# Mutating a nanobody against EthD

The target was ethyl tert-butyl ether degradation protein EthD, from the Terrabacteria group.

Target sequence: MYRLTVLYPPPVDPDHFRTYYEEKHLPLARRLPNLRAMTYSLAVTGLARESPYFAIWAADFESAEVMQEALDSAVGRQLTADVPNYATGGALILHYPLHND

Starting nanobody, numbered sequentially along the chain: QVQLQESGGGLVQAGGSLRLSCAASGTLIELQNMGWYRQAPGKQREWVAGIYILGETKYADFVKGRFTISRDNAKNTVFLQMNSLKPEDTAVYYCNRFLRHTREGDGPWGKGTQVTVSS

In silico complex, binder last:
């Protein structure tokens, strides 16, 4: 399993982020080809310190190759171009293999 | 809208170096395969180098270790470091996103940046 994660620092307009993300962006994200799982939170908090992130999103794919094909798809490219419409604080994008324990 | 702006070209003598930049807006370059292309007068545009989503780099055979593609994801910018330049490298250079399996650029083309290598 291979995970793509996006961490969003605080945007200029959090209410716009929440509304746009849930109404416009996430419906598109659910259409990524060969998506195995998708999770998100708009309520990220730090355990002992303030979180530098406002929101988190993660998607699981069978492999890094499957993730690359999903990102190359028409949906994947549309999704990537949509990020600037809500993420005024930017986006930190991480990808990594998952290991079972 | 995806927009791409190439810069860093110029006139240089053979054996010299240039560093090209490609600033992108309306997308995130780190989620795409990004490439450099060149077009000499009267010739078709040809792929020069690519940096893939996972960071792998590949080069056309004519590069022969002289060029290095890189990216700065925080600046949404792709670079091409060109060393040991030859007159044959004279062309307009473009950046674009490309499909992993074809290497054909499939986004909008910028104006390019002229590289001229004198003998």
């Amino acid at each position: 399993m291979y995970r793509l994660t996006v961490l969003y620092p605080p945007p200029v307009d959090p209410d716009h982020f929440r509304t746009y993300y849930e109404e416009k962006h996430l419906p598109l994200a659910r259409r990524l080809p060969n998506l195995r799982a998708m999770t998100y939170s708009l309520a990220v908090t730090g355990l002992a310190r303030e979180s530098p992130y406002f929101a988190i999103w993660a998607a699981d794919f069978e492999s890094a190759e499957v993730m690359q094909e999903a990102l190359d798809s028409a949906v994947g490219r549309q999704l990537t171009a949509d990020v600037p419409n809500y993420a005024t604080g930017g986006a930190l994008i991480l990808h990594y293999p998952l290991h079972n324990d | 809208q995806v927009q791409l702006q190439e810069s860093g070209g110029g006139l240089v003598q053979a054996g010299g170096s240039l560093r090209l930049s490609c600033a992108a807006s309306g997308t995130l370059i780190e989620l795409q395969n990004m490439g450099w292309y060149r077009q000499a007068p009267g010739k078709q545009r040809e792929w020069v180098a690519g940096i893939y989503i996972l960071g792998e780099t590949k080069y056309a055979d004519f590069v022969k270790g002289r060029f290095t593609i890189s990216r700065d994801n925080a600046k949404n910018t792709v670079f091409l470091q060109m060393n040991s330049l030859k007159p044959e490298d004279t062309a307009v250079y473009y950046c674009n996103r490309f499909l992993r399996h074809t290497r054909e650029g499939d986004g909008p083309w910028g104006k390019g940046t002229q590289v001229t290598v004198s003998s």

All structures and outcomes here came from computed predictions, not from measurements.

## Design 1: p.Leu28Ile, p.Asn33Ser and p.Tyr52Leu

In the nanobody's CDR1, Leu28 rested against the target's Thr80 and Val83, and Asn33 hydrogen-bonded to target Asp72. Tyr52, in CDR2, had no consistent partner. With all three mutated, the nanobody was predicted to bind better, and this design became the running best.

Ile28 touched target Val83 and Ile93, Ser33 kept the bond to Asp72, and Leu52 reached Gln68. Nearby, binder Ile53 and Leu54 gained backbone hydrogen bonds to target Gln68, and Leu54 also met Ala64. CDR2 may have settled closer to the target helix, but no single mutation could be given the credit.

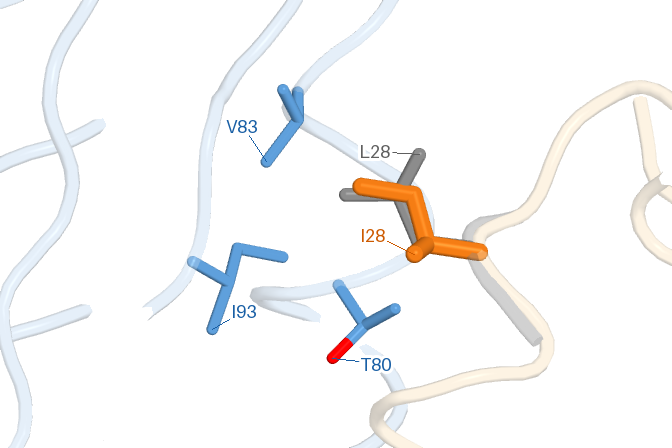
Close-up of p.Leu28Ile, with the old side chain in gray, the new one in orange, and target Thr80, Val83 and Ile93 in blue. Throughout, dashed lines are the polar contacts of just the one model drawn; some don't hold up in repeat predictions, and the text doesn't count them.

## Design 2: p.Asp106Ala

Asp106, in CDR3, lay against target Arg77 and formed a salt bridge with it. The predicted effect of alanine was positive, and the mutation was carried forward.

Ala106 still touched Arg77, though the salt bridge was gone, so the contacts alone did not explain the gain. Possibly the ion pair had not repaid the cost of stripping water from the aspartate.

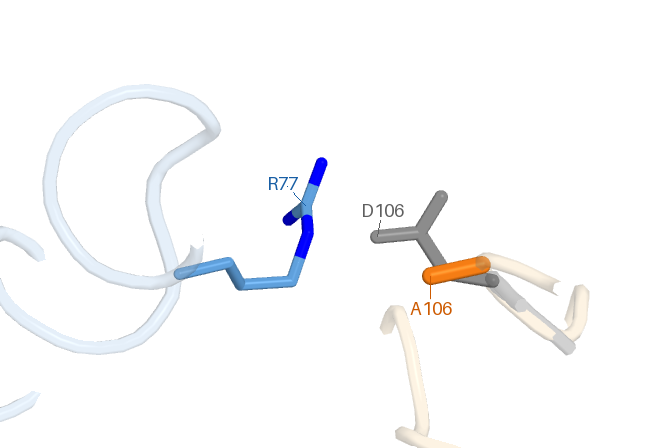
The p.Asp106Ala mutation beside target Arg77.

## Design 3: p.Leu31Asn

Leu31 of CDR1 sat against the target's Thr80 and Ile93. With asparagine there, the nanobody was far less likely to bind, by the model, and the running best stood.

The model could not place this variant reliably, leaving no new contacts to interpret. Asparagine is close to leucine in size but polar, which suggested that this patch needed a hydrophobic partner.

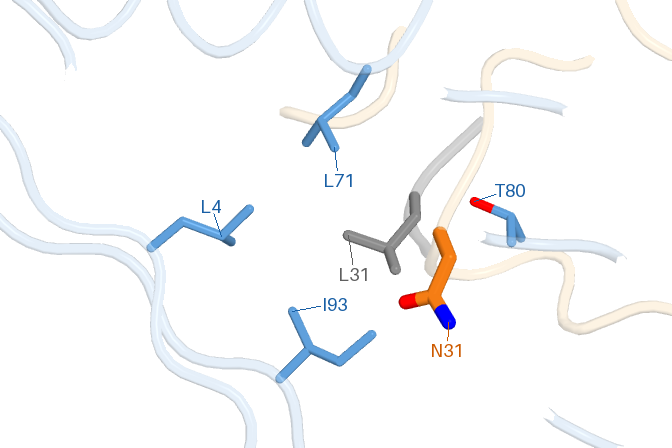
The p.Leu31Asn site with target Leu4, Leu71, Thr80 and Ile93.

## Design 4: p.Leu54Asn

In CDR2, Leu54 contacted target Ala64 and Gln68 and made a backbone hydrogen bond to the latter. Asparagine was predicted to be very harmful, so leucine stayed.

Asn54 preserved the backbone bond but lost the packing against both residues. The bond alone was apparently not enough, and a nonpolar side chain covering this part of the helix probably mattered too.

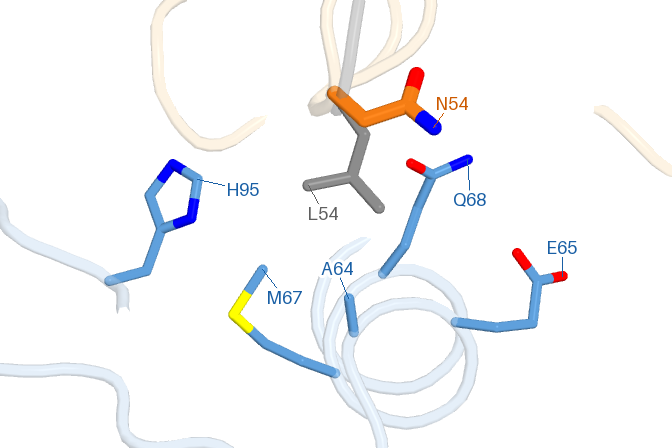
A view of p.Leu54Asn with target Ala64, Glu65, Met67, Gln68 and His95.

## Design 5: p.Glu30Leu

Glu30 of CDR1 leaned on Ile93, in a target strand. The leucine variant was predicted to bind worse than the running best and was dropped.

Leu30 found no lasting contact with the target. Elsewhere, binder Gln32 lost its packing with target Thr80, while binder Ile53 picked up target Asp72. Glutamate may have suited a partly exposed position, where its methylene groups could touch Ile93 while its charge stayed in water.

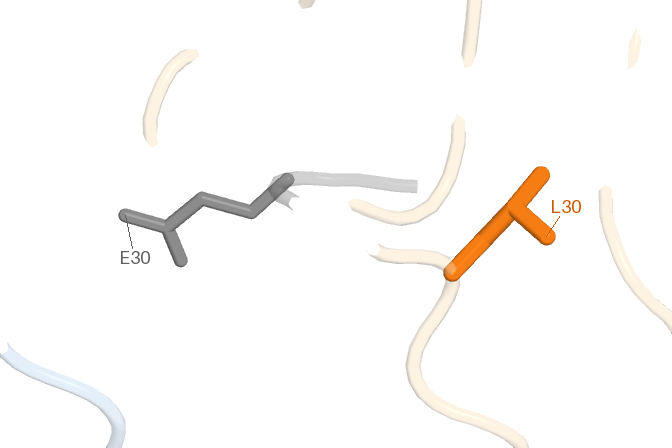
The p.Glu30Leu mutation, with the old binder laid onto the new pose.

## Design 6: p.Leu31Phe

This mutation put an aromatic ring in place of the binder leucine that touched target Thr80 and Ile93. The predicted effect was negative, and Leu31 was retained.

Phe31 kept both contacts and also reached the target's Leu4, Val6 and Leu71, so touching more residues did not make a better design. The milder penalty than with asparagine fitted a preference for hydrophobic side chains, although the ring may have been too bulky to sit comfortably.

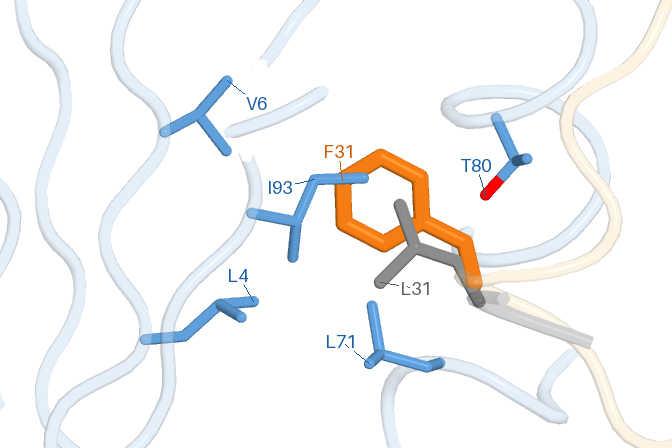
The p.Leu31Phe mutation among target Leu4, Val6, Leu71, Thr80 and Ile93.

## Design 7: p.Leu54Arg

Arginine replaced binder Leu54, which covered target Ala64 and Gln68. This design was predicted to bind much worse, leaving the running best unchanged.

Arg54 held on to Ala64 and the backbone bond to Gln68, but no longer packed against Gln68. As with asparagine, the likely problem was a polar group, here a charged one, in a spot better suited to hydrocarbon.

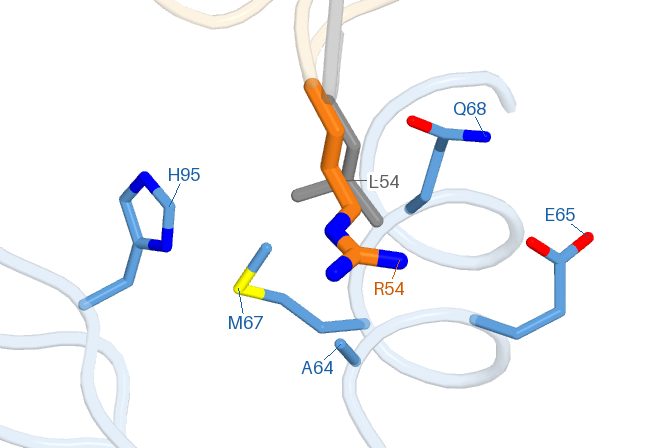
Close-up of p.Leu54Arg with target Ala64, Glu65, Met67, Gln68 and His95.

## Design 8: p.Arg97Tyr

Arg97 of CDR3 lay against target Arg77, bringing two positive charges close together. Tyrosine made the nanobody more likely to bind, by the model, and this design became the running best.

Tyr97 kept the contact with Arg77. Binder Gln32 traded its packing on target Thr80 for contact with Arg77 and a hydrogen bond to the backbone of target Leu71, and binder Ile53 gained target Asp72. Relief of charge repulsion was a plausible reason, and an aromatic ring can also interact favorably with arginine's guanidinium group.

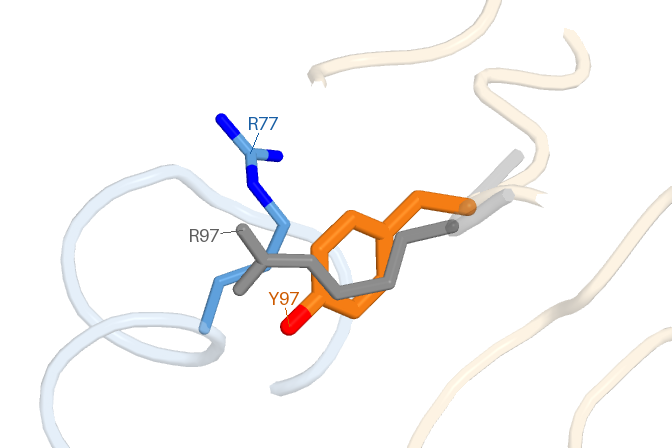
The p.Arg97Tyr mutation next to target Arg77.

## Design 9: p.Tyr97Gln

The binder's new Tyr97, resting on target Arg77, was changed to glutamine. The mutation was predicted to be harmful, so tyrosine remained.

Gln97 still touched Arg77, but binder Gln32 went back to target Thr80 and gave up its links to Leu71 and Arg77. Binder Ile28 also lost a contact with Thr80. Since both tyrosine and glutamine are neutral, the ring seemed to offer something beyond the absence of a positive charge.

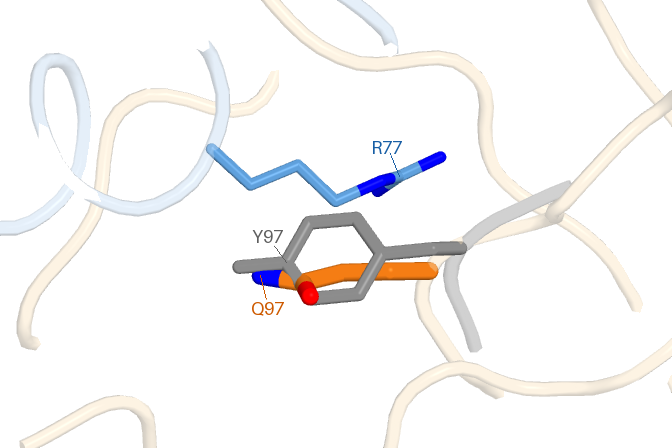
Target Arg77 shown with p.Tyr97Gln.

## Design 10: p.Ile53Lys

Ile53 of CDR2 nestled against the target's Gln68, Leu71 and Asp72, with a backbone hydrogen bond to Gln68. The predicted effect of lysine was strongly negative, and it was not kept.

Lys53 formed a salt bridge with Asp72, hydrogen-bonded to the backbone of Gln68, and still touched Gln68 and Leu71, while binder Leu54 reached target His95. However, binder Gln32 lost its bond to Leu71, Ser33 its backbone bond to Asp72, and Leu52 its contact with Gln68. The new charge probably disturbed a network worth more than the salt bridge.

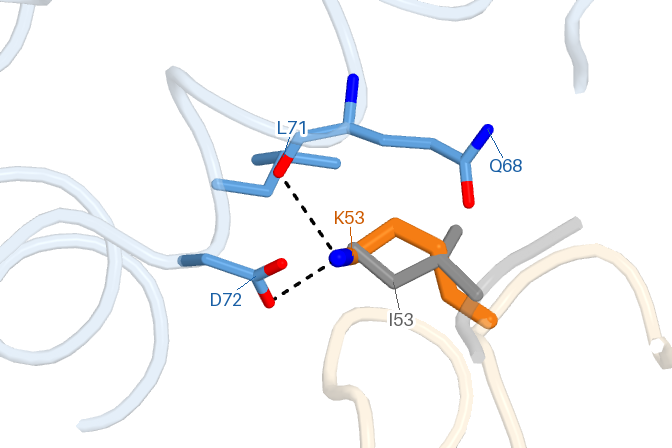
The p.Ile53Lys site with target Gln68, Leu71 and Asp72.

## Design 11: p.Arg100Lys

Arg100, in CDR3, formed salt bridges with target Glu65 and Glu69. Lysine was predicted to be harmless but no real help, and the running best kept arginine.

Lys100 paired only with Glu69. A positive charge near these acidic residues may have been sufficient, with the bridge to Glu65 adding little.

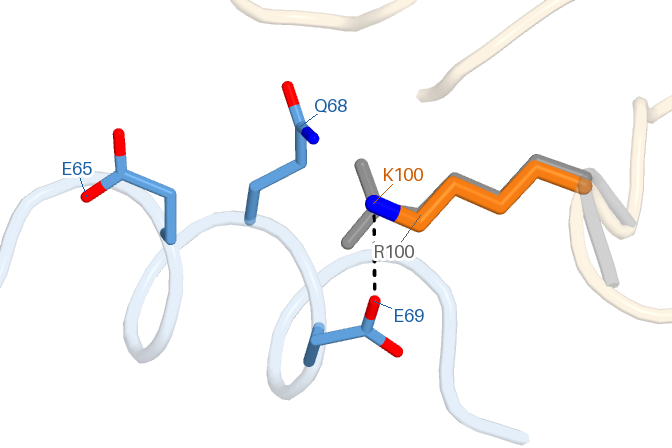
A view of p.Arg100Lys with target Glu65, Gln68 and Glu69.

## Design 12: p.Ile53Pro

Proline took the place of binder Ile53, which touched target Gln68, Leu71 and Asp72 and had a backbone bond to Gln68. By the model, the result was much less likely to bind, and it was discarded.

Pro53 touched only Gln68, without the hydrogen bond, and binder His101 stopped packing against target Glu69. Proline lacks a backbone NH, restricts loop shape and has less reach than isoleucine, any of which could have contributed.

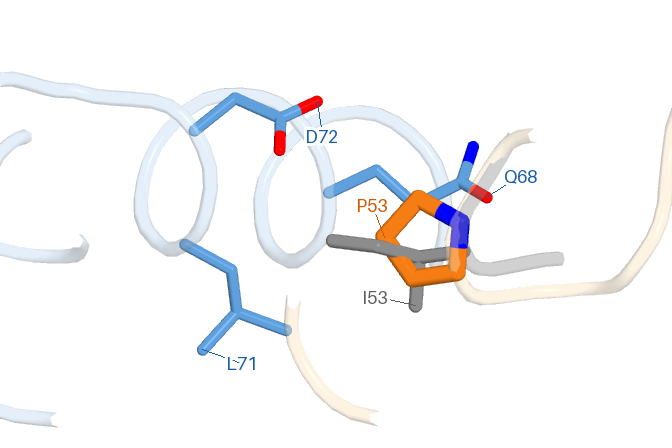
Close-up of p.Ile53Pro with target Gln68, Leu71 and Asp72.

## Design 13: p.Thr27Ser

Thr27 of CDR1 made contact with target Ala81. With serine, the nanobody was predicted to bind worse, so threonine stayed.

Ser27 still met Ala81, but its neighbor Ile28 lost contact with target Thr80. Serine lacks only a methyl group relative to threonine, and that branch may have helped hold this stretch of the loop in position.

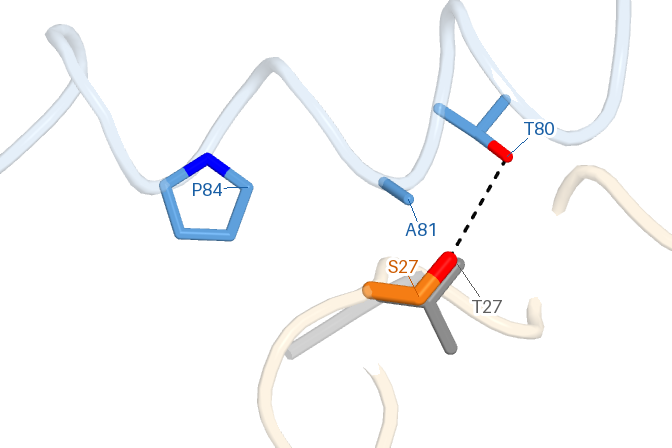
The p.Thr27Ser mutation with target Thr80, Ala81 and Pro84.

## Design 14: p.Thr27Tyr

The same binder threonine, next to target Ala81, was changed to tyrosine. This was predicted to be very harmful, and the running best stood.

Tyr27 lost Ala81 and only grazed target Thr80, from which binder Ile28 again came away. The ring was probably too large for the space. Together with the serine result, this pointed to a preference for a small, branched side chain.

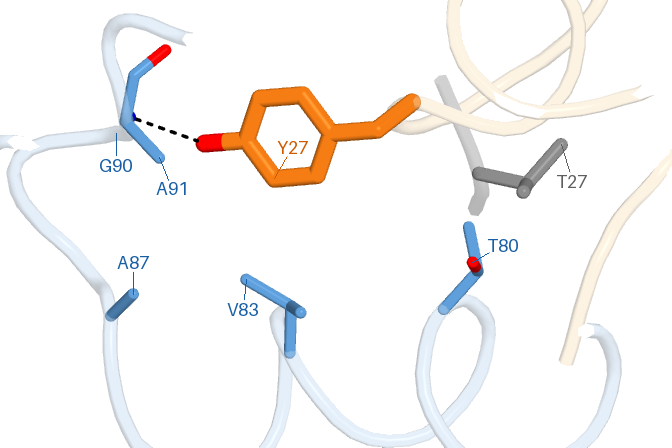
The p.Thr27Tyr mutation with target Thr80, Val83, Ala87, Gly90 and Ala91, the old binder laid onto the new pose.

## Design 15: p.Leu54Asn

Asparagine replaced binder Leu54, still seated on target Ala64 and Gln68, this time in a nanobody carrying Tyr97. The design was predicted to bind far worse and was set aside.

Asn54 kept both its packing and its backbone bond with Gln68, but lost Ala64. Binder Leu52 no longer touched Gln68, Ile53 lost its backbone bond to it, and Ala106 left target Arg77. The gain from Tyr97 apparently could not make up for a polar residue here.

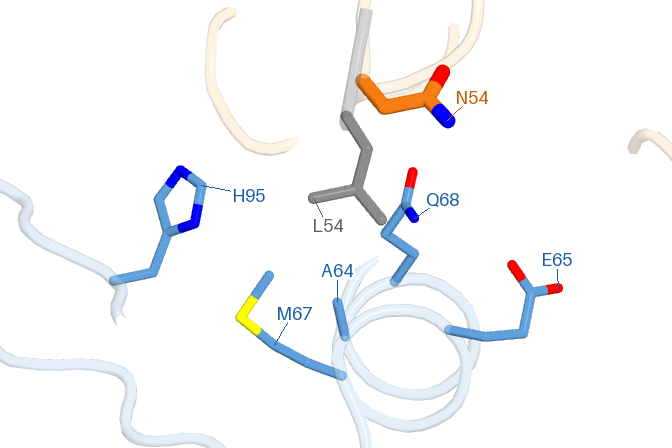
Target Ala64, Glu65, Met67, Gln68 and His95 shown with p.Leu54Asn.

## Design 16: p.Leu52Asp, p.Arg100Glu and p.Ala106Trp

Before these mutations, binder Leu52 touched target Gln68, Arg100 paired with target Glu65 and Glu69, and Ala106 lay against target Arg77. Their combined predicted effect was strongly negative, and none was carried forward.

No dependable binding arrangement emerged. The new acidic residues may have been repelled by the target's glutamates, and tryptophan may have crowded Arg77, but the individual effects could not be separated.

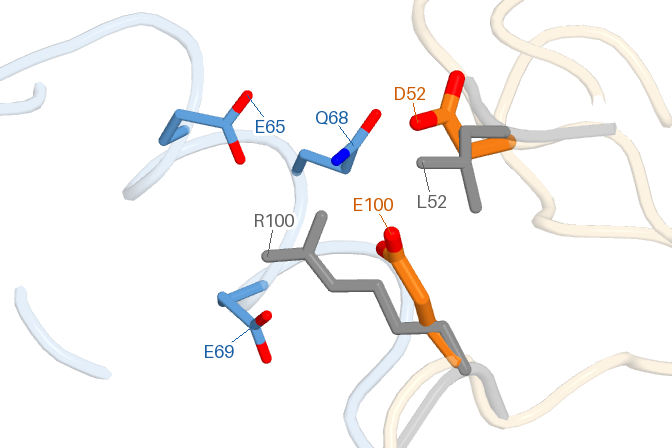
The p.Arg100Glu and p.Leu52Asp mutations with target Glu65, Gln68 and Glu69, the variant laid onto the earlier design's pose.

## Design 17: p.Leu54Met

Methionine was substituted for binder Leu54, the partner of target Ala64 and Gln68. The model made this variant less likely to bind, and leucine was retained.

Met54 kept the packing and backbone bond with Gln68 but touched target His95 instead of Ala64, and binder Leu52 lost Gln68. The penalty was smaller than for asparagine or arginine, suggesting that hydrophobicity met part of the need and leucine's branched shape supplied the rest.

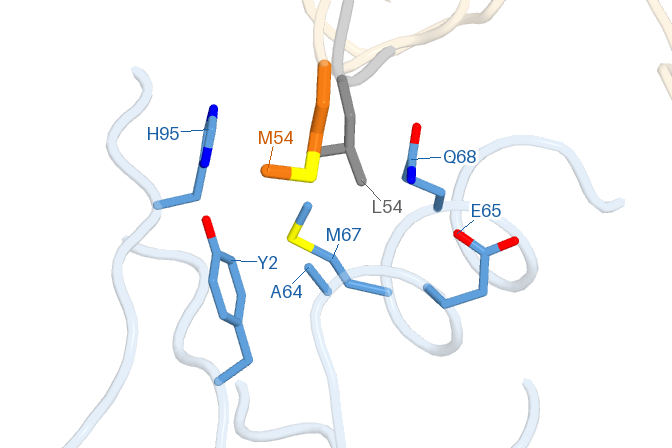
Close-up of p.Leu54Met with target Tyr2, Ala64, Glu65, Met67, Gln68 and His95.

## The final sequence: p.Leu28Ile, p.Asn33Ser, p.Tyr52Leu, p.Arg97Tyr and p.Asp106Ala

Design 8, which included the mutations of designs 1 and 2, was the best overall. It was predicted to bind far better than the starting nanobody, and its interface was modelled with confidence.

Final nanobody: QVQLQESGGGLVQAGGSLRLSCAASGTIIELQSMGWYRQAPGKQREWVAGILILGETKYADFVKGRFTISRDNAKNTVFLQMNSLKPEDTAVYYCNYFLRHTREGAGPWGKGTQVTVSS

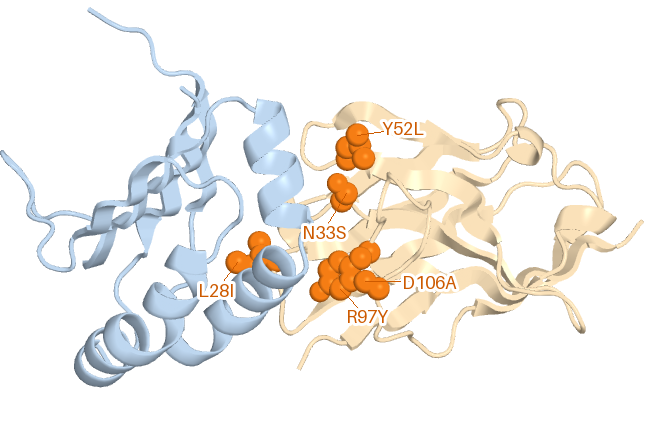
The whole final complex, with the target in pale blue, the binder in pale orange, and side chains that differ from the start as orange spheres.

## What the predictions favored against EthD

The predictions favored compact, branched side chains along the target's helices and the adjacent Ile93. In CDR1, that meant Thr27 on target Ala81 and Leu31 among target Leu71, Thr80 and Ile93. In CDR2, it meant Ile53 and Leu54 covering target Ala64, Gln68, Leu71 and Asp72, with backbone bonds to Gln68. Binder Ile28, Ser33 and Leu52 were favored as a group, and Glu30 was preferred to leucine.

Around that packing, binder Gln32 and Ser33 supplied hydrogen bonds to target Leu71, Thr80 and Asp72. Target Arg77 was best served by neutral neighbors, an aromatic Tyr97 and a small Ala106. Near target Glu65 and Glu69, arginine and lysine did about equally well at binder position 100.

The predictions argued against polar or charged residues at binder positions 31, 53 and 54, proline at 53, bulky rings at 27 and 31, and a positive charge facing target Arg77. Even conservative mutations at 27 and 54 carried a predicted cost, and an added contact or salt bridge was no guarantee of better predicted binding.